# A minibinder for an archaeal 16S rRNA aminocarboxypropyltransferase

A tryptophan on a loop of the target offers a broad aromatic face to an incoming helix, with arginines, a second tryptophan and an acidic segment completing the site. The target is an archaeal 16S rRNA aminocarboxypropyltransferase, and the binder was a 76-residue helical protein. Every structure and outcome here came from prediction, and none was measured in an experiment.

Target sequence: MAVRLYVYDERECDPKKCTGRKLVHFKLAKELNSLRAIPHGSIVLTPWAEKAVSREDAGRVKARGLVVLDLSWRNADSMPRIRRGVAERALPFLVAANPVNWGRPLRLTSAEALAAALYIMGFEEQAHQVMSKFNWGEELFRVNREPLERYREASTSAQVVEIQSDYLVDEEPPEEEASNAEAHADIVQATINPSGGERQASQSRR

Starting binder: MRIFYRLRRMAEEALAERPLDSFGEKYALYKRFVRDLMEYGGYSREEAEDYAEIAMHMYPRLLYLKKLREGIAAAQ

Here is the predicted structure of the unmutated complex.
């Protein structure tokens, strides 16, 4: 049984970045016209949640649905007020695969966010179905392959948070300098091991 | 200094000042992180925004782990 997906859009989304509306168009998600319409007991994805999404949420999300809010630090003039009775969750550390923000950490579109959450909670087939509506969609699973598999194998939010810490540490750089293929690997490496690709970040003392 | 070490310290310092309760406070912290990364870290605007997002991502999870260690999150 497929997870019910919901998108809340403040009407401020860039037409080229508005992936949630595409999912609504293809009837893979339902549009919410107000925060009061968020299903009771649902999982609501928000970057400010303390807990990360994990497999422990699978039963709740299957029963109550999954909601993405189209919000960002840059676009919000006020915080939407979410009613009690939902479970707020954040995605763990991932990099964007959409063409506008390819390779940038944490810059996922609404579709990417829904698909990543589904994948982590064990709904892999539906995650691929969501991303199949975008010609670039499989890139989400490719660029994040290792972390997504580890997050999906975890049982709890605390375990997911521990796993993501492996991608948020500095490591000793490799012996040889990176090349043009680094755009993809450098972002993953910059989150884990910011070696010879520090050209834009080299101004800090070190 | 390694970038993730710097970002974690920024998030930990913000957490120690006081817990943030409103979106306005969180947005103000994000802006502070961007400014500090540009002015003191020498990063471009785009780089600083990406790094500030990572630091802001660390903040609520550090708070969550702190609450778990102290037994507060178990009451949820």
């Amino acid at each position: 049984m497929a997870v019910r997906l919901y998108v809340y859009d403040e009407r401020e989304c860039d037409p080229k970045k508005c992936t949630g509306r595409k999912l609504v168009h293809f009837k893979l998600a339902k549009e919410l016209n107000s925060l009061r319409a968020i299903p009771h007991g649902s999982i609501v994805l928000t970057p400010w949640a303390e807990k990360a999404v994990s497999r422990e949420d699978a039963g709740r999300v299957k029963a109550r649905g999954l909601v993405v809010l189209d919000l960002s630090w840059r676009n919000a003039d006020s915080m939407p007020r979410i009613r009690r009775g939902v479970a707020e969750r954040a995605l763990p550390f991932l990099v964007a695969a959409n063409p506008v923000n390819w390779g940038r950490p944490l810059r996922l579109t609404s579709a990417e966010a829904l698909a990543a959450a589904l994948y982590i909670m064990g709904f892999e087939e539906q995650a691929h179905q969501v991303m199949s509506k975008f010609n670039w969609g499989e890139e989400l699973f490719r660029v994040n392959r290792e972390p997504l598999e580890r997050y999906r194998e975890a049982s709890t939010s605390a375990q997911v948070v521990e796993i993501q810490s492996d991608y948020l540490v500095d490591e000793e750089p490799p012996e040889e300098e990176a090349s043009n293929a680094e755009a993809h690997a450098d972002i993953v490496q910059a989150t884990i091991n910011p070696s010879g690709g520090e050209r834009q970040a080299s101004q800090s003392r070190r | 200094m390694r970038i993730f070490y710097r970002l974690r310290r920024m998030a930990e310092e913000a957490l120690a000042e006081r817990p943030l309760d409103s979106f306005g406070e969180k947005y103000a912290l994000y802006k502070r992180f961007v400014r500090d990364l540009m002015e003191y870290g020498g990063y471009s605007r785009e780089e600083a925004e990406d790094y500030a997002e990572i630091a802001m991502h660390m903040y609520p999870r550090l708070l969550y782990l702190k609450k778990l260690r102290e037994g507060i999150a178990a009451a949820q």

At the start, the binder's helix 1 ran past the target's Asp170, helix 2 lay against its Trp73, and helix 3 stretched from its Arg107 to its Glu50. Each step was compared with the running best.

## The Asp170 segment and the middle of helix 3

Step 1 tried I3A, and predicted affinity fell sharply. Ile3, in the binder's helix 1, had made a backbone hydrogen bond to the target's Asp170; with alanine, the binder could not be placed reliably. Alanine can form the same bond, so the larger side chain may have helped position the helix.

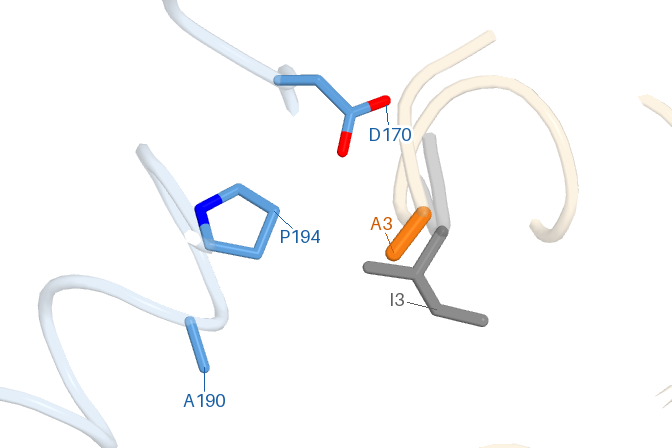
I3A overlaid on the earlier pose near Asp170, with the old side chain gray, the new one orange and target residues blue. In every panel, a dashed line is a polar contact in that particular model; only those that persist from model to model count as bonds in the text.

With R8E/I54V in step 2, the modelled interface deteriorated. The binder's Arg8 had hydrogen-bonded to the backbone of the target's Leu168, whereas glutamate found no lasting partner. In helix 3, Ile54 had rested against the target's Phe93 and Pro105, but the shorter valine only grazed Phe93 and Leu168. The binder shifted, and either change could have been responsible.

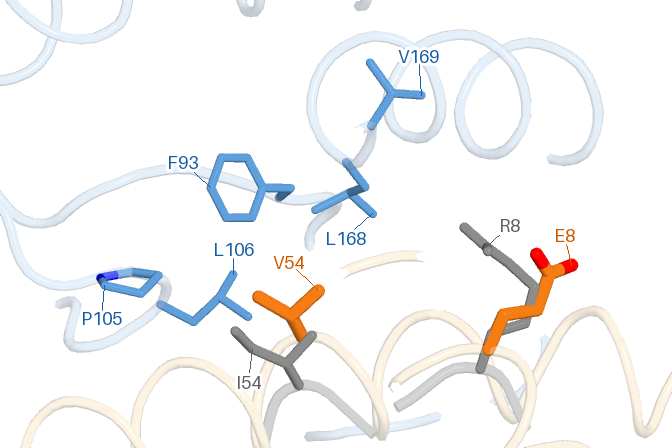
R8E/I54V beside the target's Phe93, Pro105 and Leu168.

E53D, in step 3, left predicted affinity essentially unchanged. In helix 3, aspartate kept the salt bridge to the target's Arg107 but lost glutamate's packing against Trp73, suggesting that this packing contributed little. The starting design remained the running best.

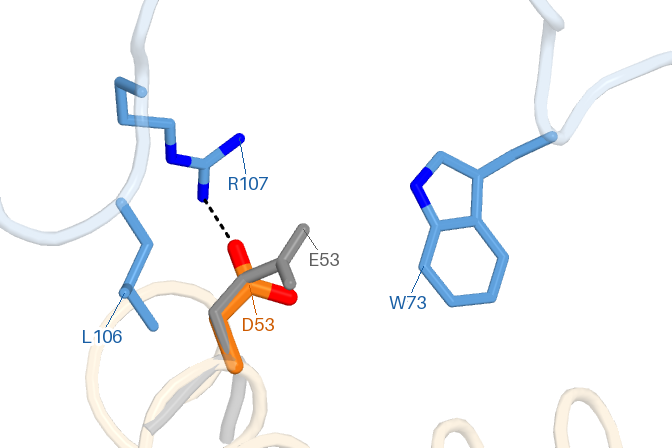
E53D near the target's Trp73 and Arg107.

Step 4 introduced I3T, which was predicted to bind worse. Threonine preserved the backbone bond to Asp170, yet the pose moved, bringing the binder's Asp21 near the like-charged Glu50 of the target. Together with the alanine result, this suggested that position 3 benefits from a large hydrophobic side chain.

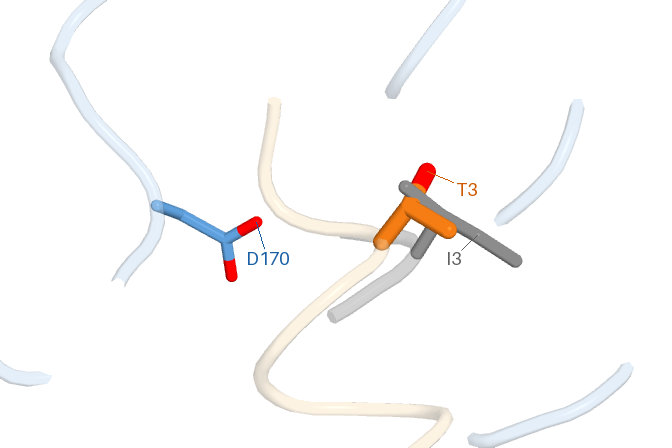
I3T near the target's Asp170, with the old binder overlaid on the new pose.

## Along helices 2 and 3

In step 5, G24E/G71A raised predicted affinity and became the running best. Neither position, in helices 2 and 3 respectively, held a steady target contact before or after. Glycine favors helices poorly, so replacing it may have steadied the fold. Elsewhere, the binder's Asp50 gained a salt bridge to the target's Arg74, and its Tyr27 and His57 reached Asp77 and Phe93, respectively.

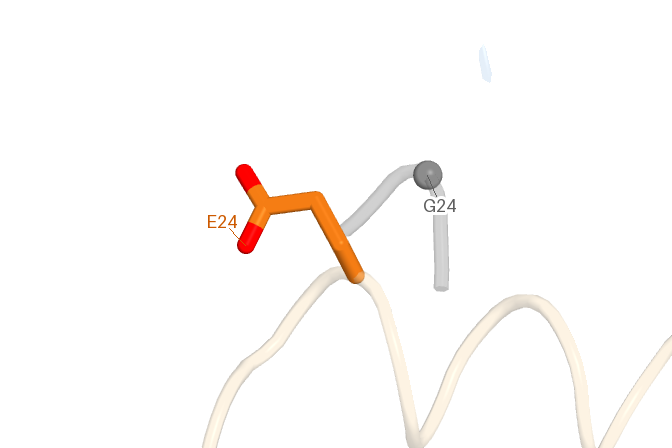
G24E, with no target residue close enough to be drawn.

Step 6 made I54T/L68Y in helix 3, and the modelled interface deteriorated badly. Ile54 had packed against the target's Pro105 and Leu106, which the smaller, polar threonine only brushed. Tyr68 made fuller contact than leucine had, with the target's Ala158 and Glu162, but the pose shifted and the binder's Phe4 lost its hold on Leu168, Val169 and Asp170. As in step 2, a smaller residue 54 accompanied a loss, though it was never tested alone.

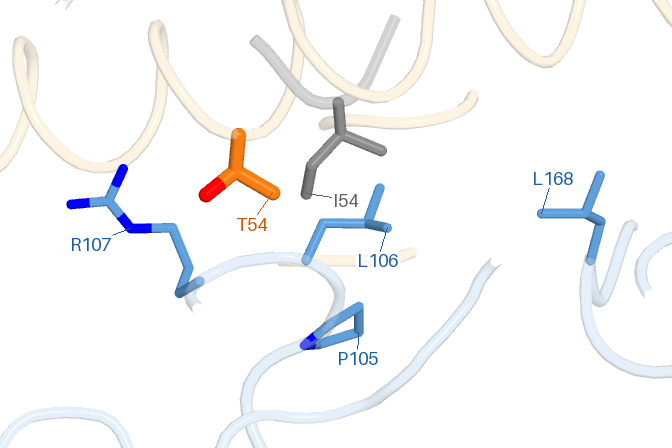
I54T beside the target's Pro105, Leu106 and Arg107.

## Helix 1 and the loop beyond it

The R8L variant of step 7 was predicted to bind far worse. Arg8 by then only skimmed the target's Ser165, and leucine only skimmed Val169. The binder moved, and its His57 left Phe93. Such faint contacts hardly explain the loss; possibly arginine's positive charge suited the acidic stretch around Asp170, which would also fit step 2.

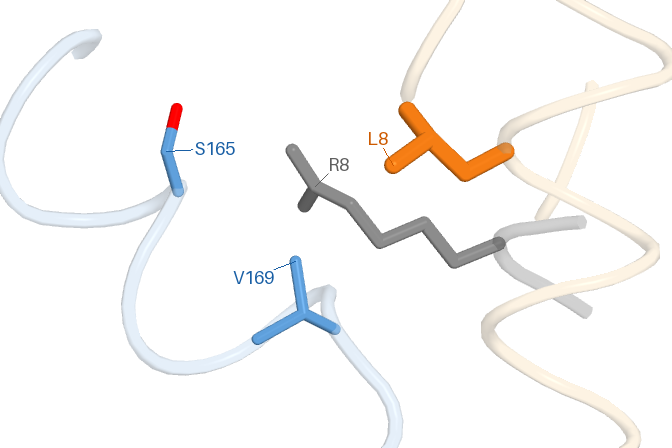
R8L near the target's Ser165 and Val169.

After S22D in step 8, predicted affinity rose, and the change was carried forward. Neither residue made a steady target contact, and the binder's Pro60 even lost its packing on the target's Glu50, so the contacts do not account for the gain. Position 22 lies just before helix 2, where aspartate may stabilize the helix's first turn.

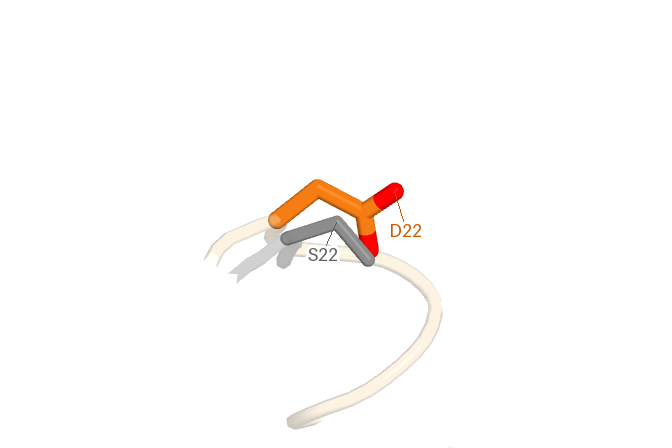
S22D, with no target residue near enough to show.

## The aromatic and charged contacts

Step 9 combined Y27E/D50K, and predicted affinity dropped steeply. The binder's Tyr27 had lain against the target's Trp73, Ala76 and Asp77, while its Asp50 paired with Arg74, Arg104 and Arg107. The variant had no dependable pose. Glutamate would replace a ring with a negative charge near Asp77, and lysine would face like charges, so either could have done the damage.

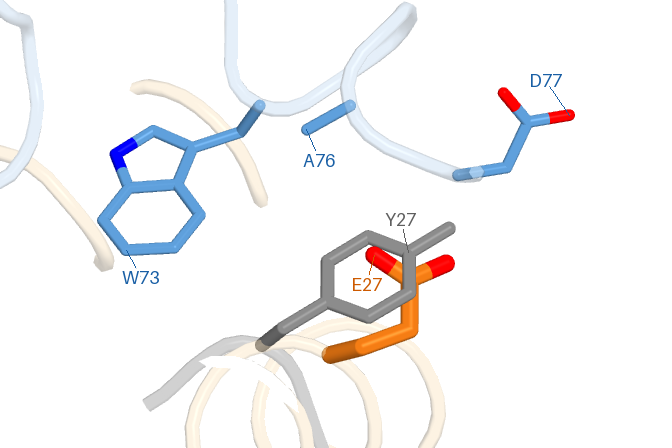
Y27E overlaid on the earlier pose, near the target's Trp73, Ala76 and Asp77.

F4H/F23Y followed in step 10 and was predicted to bind much worse. The binder's Phe4 had packed along the target's Leu168, Val169 and Asp170, with a backbone bond to the last, and its Phe23 had touched Trp48 and Ala76. No convincing placement emerged for the variant. Both replacements put polar atoms into largely nonpolar contacts, a plausible cost that cannot be assigned to either alone.

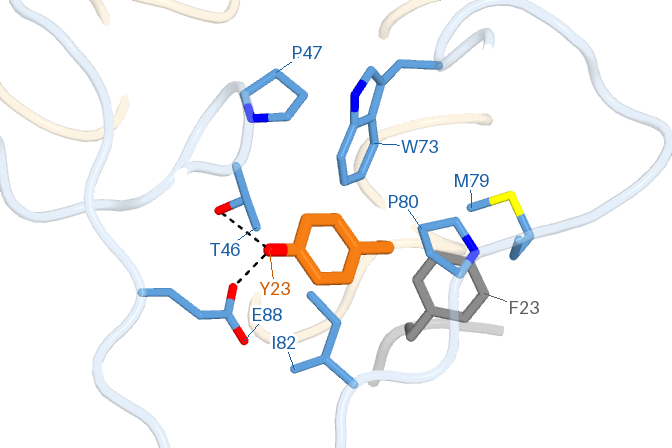
F23Y among the target's Pro47, Trp73 and Met79.

For K26M/R61K, in step 11, the modelled interface deteriorated severely. In helix 2, methionine kept Lys26's contact with the target's Trp73 but lost its salt bridge to Glu50. In helix 3, Arg61 had hydrogen-bonded to the target backbone at Pro47 and Ala49; lysine, with fewer hydrogen-bond donors, bonded to Leu91 instead. The pose shifted, and the binder's Ile3 and Phe4 lost their bonds to Asp170. The two changes were not separated.

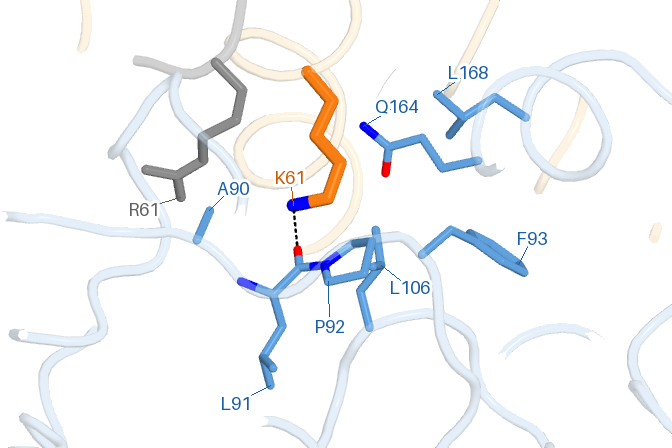
R61K near the target's Leu91, Pro92, Leu106 and Gln164.

## The periphery and the Trp48 region

Step 12 tested A16E, and predicted affinity held about level. This helix 1 position made no lasting target contact with either side chain, which probably explains its tolerance. The change was not kept.

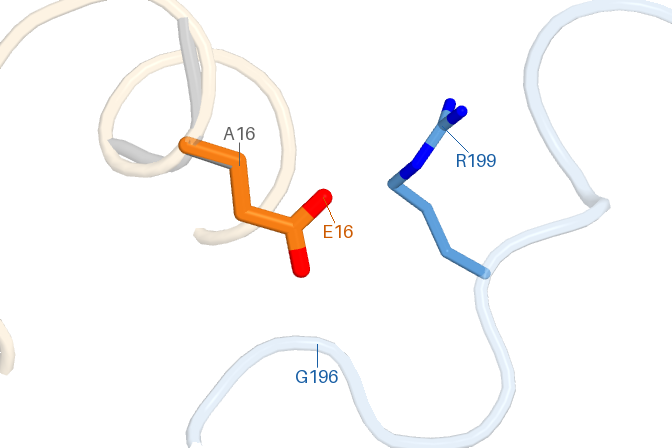
A16E near the target's Gly196 and Arg199, with the old binder overlaid on the new pose.

With E39R/P60L in step 13, the modelled interface improved, giving a new running best. Position 39, in helix 2, had no steady target contact either way. Pro60 had touched the target's Trp48, and leucine reached both Trp48 and Glu50. Leucine also restores a backbone hydrogen-bond donor within helix 3, so it may have helped both packing and helix shape, although a contribution from E39R cannot be excluded.

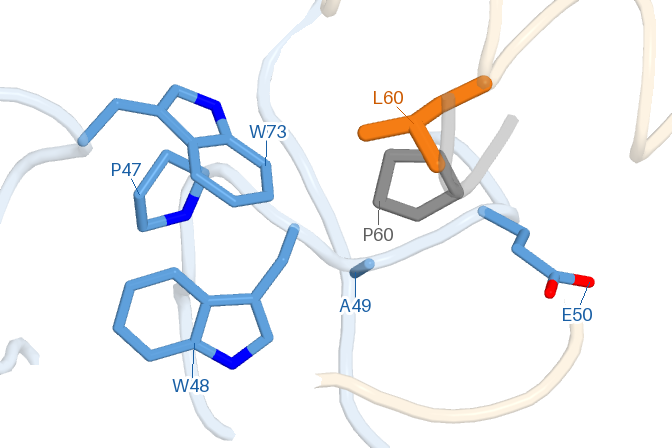
P60L beside the target's Trp48 and Glu50.

R2K/Y51N, in step 14, was predicted to bind about as well as the running best and was not adopted. Near the binder's N-terminus, lysine packed against the target's Asp170, which arginine had only grazed. In helix 3, asparagine gave up tyrosine's faint contact with the target's Ile187. Both effects may have been small, or they may have cancelled.

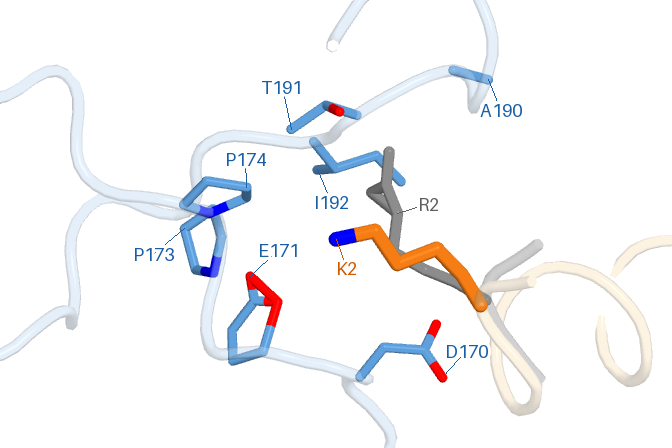
R2K near the target's Asp170 and Glu171.

Step 15 brought E53W, with no appreciable change in predicted affinity. The binder's Glu53 had packed on the target's Trp73 and formed a salt bridge with Arg74; tryptophan lay against Pro47, Trp48 and Leu106 instead. The binder's Lys26 and Tyr27 also moved from Trp73 to Trp48. New packing apparently offset the lost contacts, and glutamate stayed.

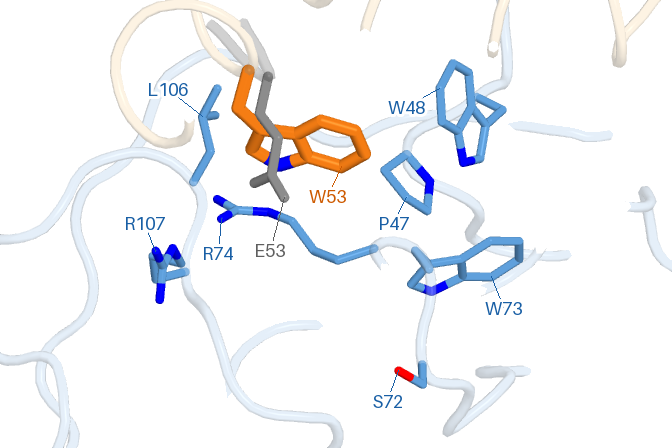
E53W among the target's Pro47, Trp48, Trp73 and Leu106.

## The assembled interface

The best design overall came from step 13 and carried S22D/G24E/E39R/P60L/G71A. It was predicted to bind far better than the start, with a confidently modelled interface. Of the changed residues, only Leu60 steadily touched the target.

Final binder: MRIFYRLRRMAEEALAERPLDDFEEKYALYKRFVRDLMRYGGYSREEAEDYAEIAMHMYLRLLYLKKLREAIAAAQ

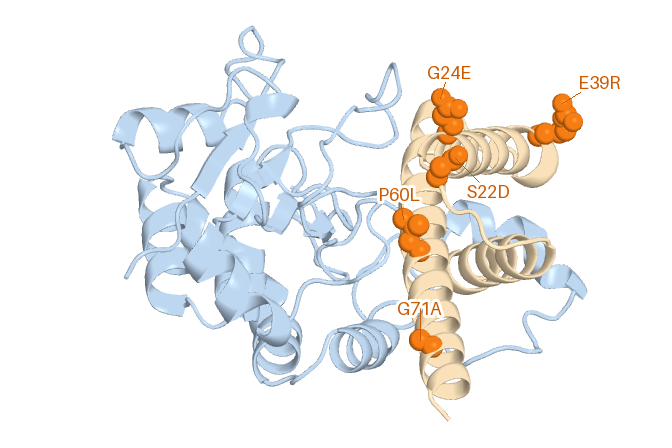
The final complex, with the target pale blue, the binder pale orange and side chains differing from the start as orange spheres.

## What the target wants

Against the target's Leu168 to Asp170 segment, the predictions favor backbone hydrogen bonds from binder positions 3 to 5, with isoleucine at 3 and arginine nearby at 8. Alanine or threonine at 3 and leucine at 8 are best avoided.

Evidence from paired changes is less certain. It favors Phe4 on that same segment, aromatic Phe23 and Tyr27 in the target's Trp48 and Trp73 region, and hydrophobic Ile54 and Leu60 against Pro105 and Trp48, respectively. It also supports an acid at binder position 50 facing the target's arginines, Lys26 opposite Glu50, and Arg61 bonding to the target backbone. Shrinking these side chains, making the nonpolar ones polar or disturbing these charges appears risky.

Binder positions 16 and 53 tolerated the substitutions tried. Beyond the contact surface, the predictions favor aspartate just before helix 2 and, more tentatively, helix-forming residues in place of glycine.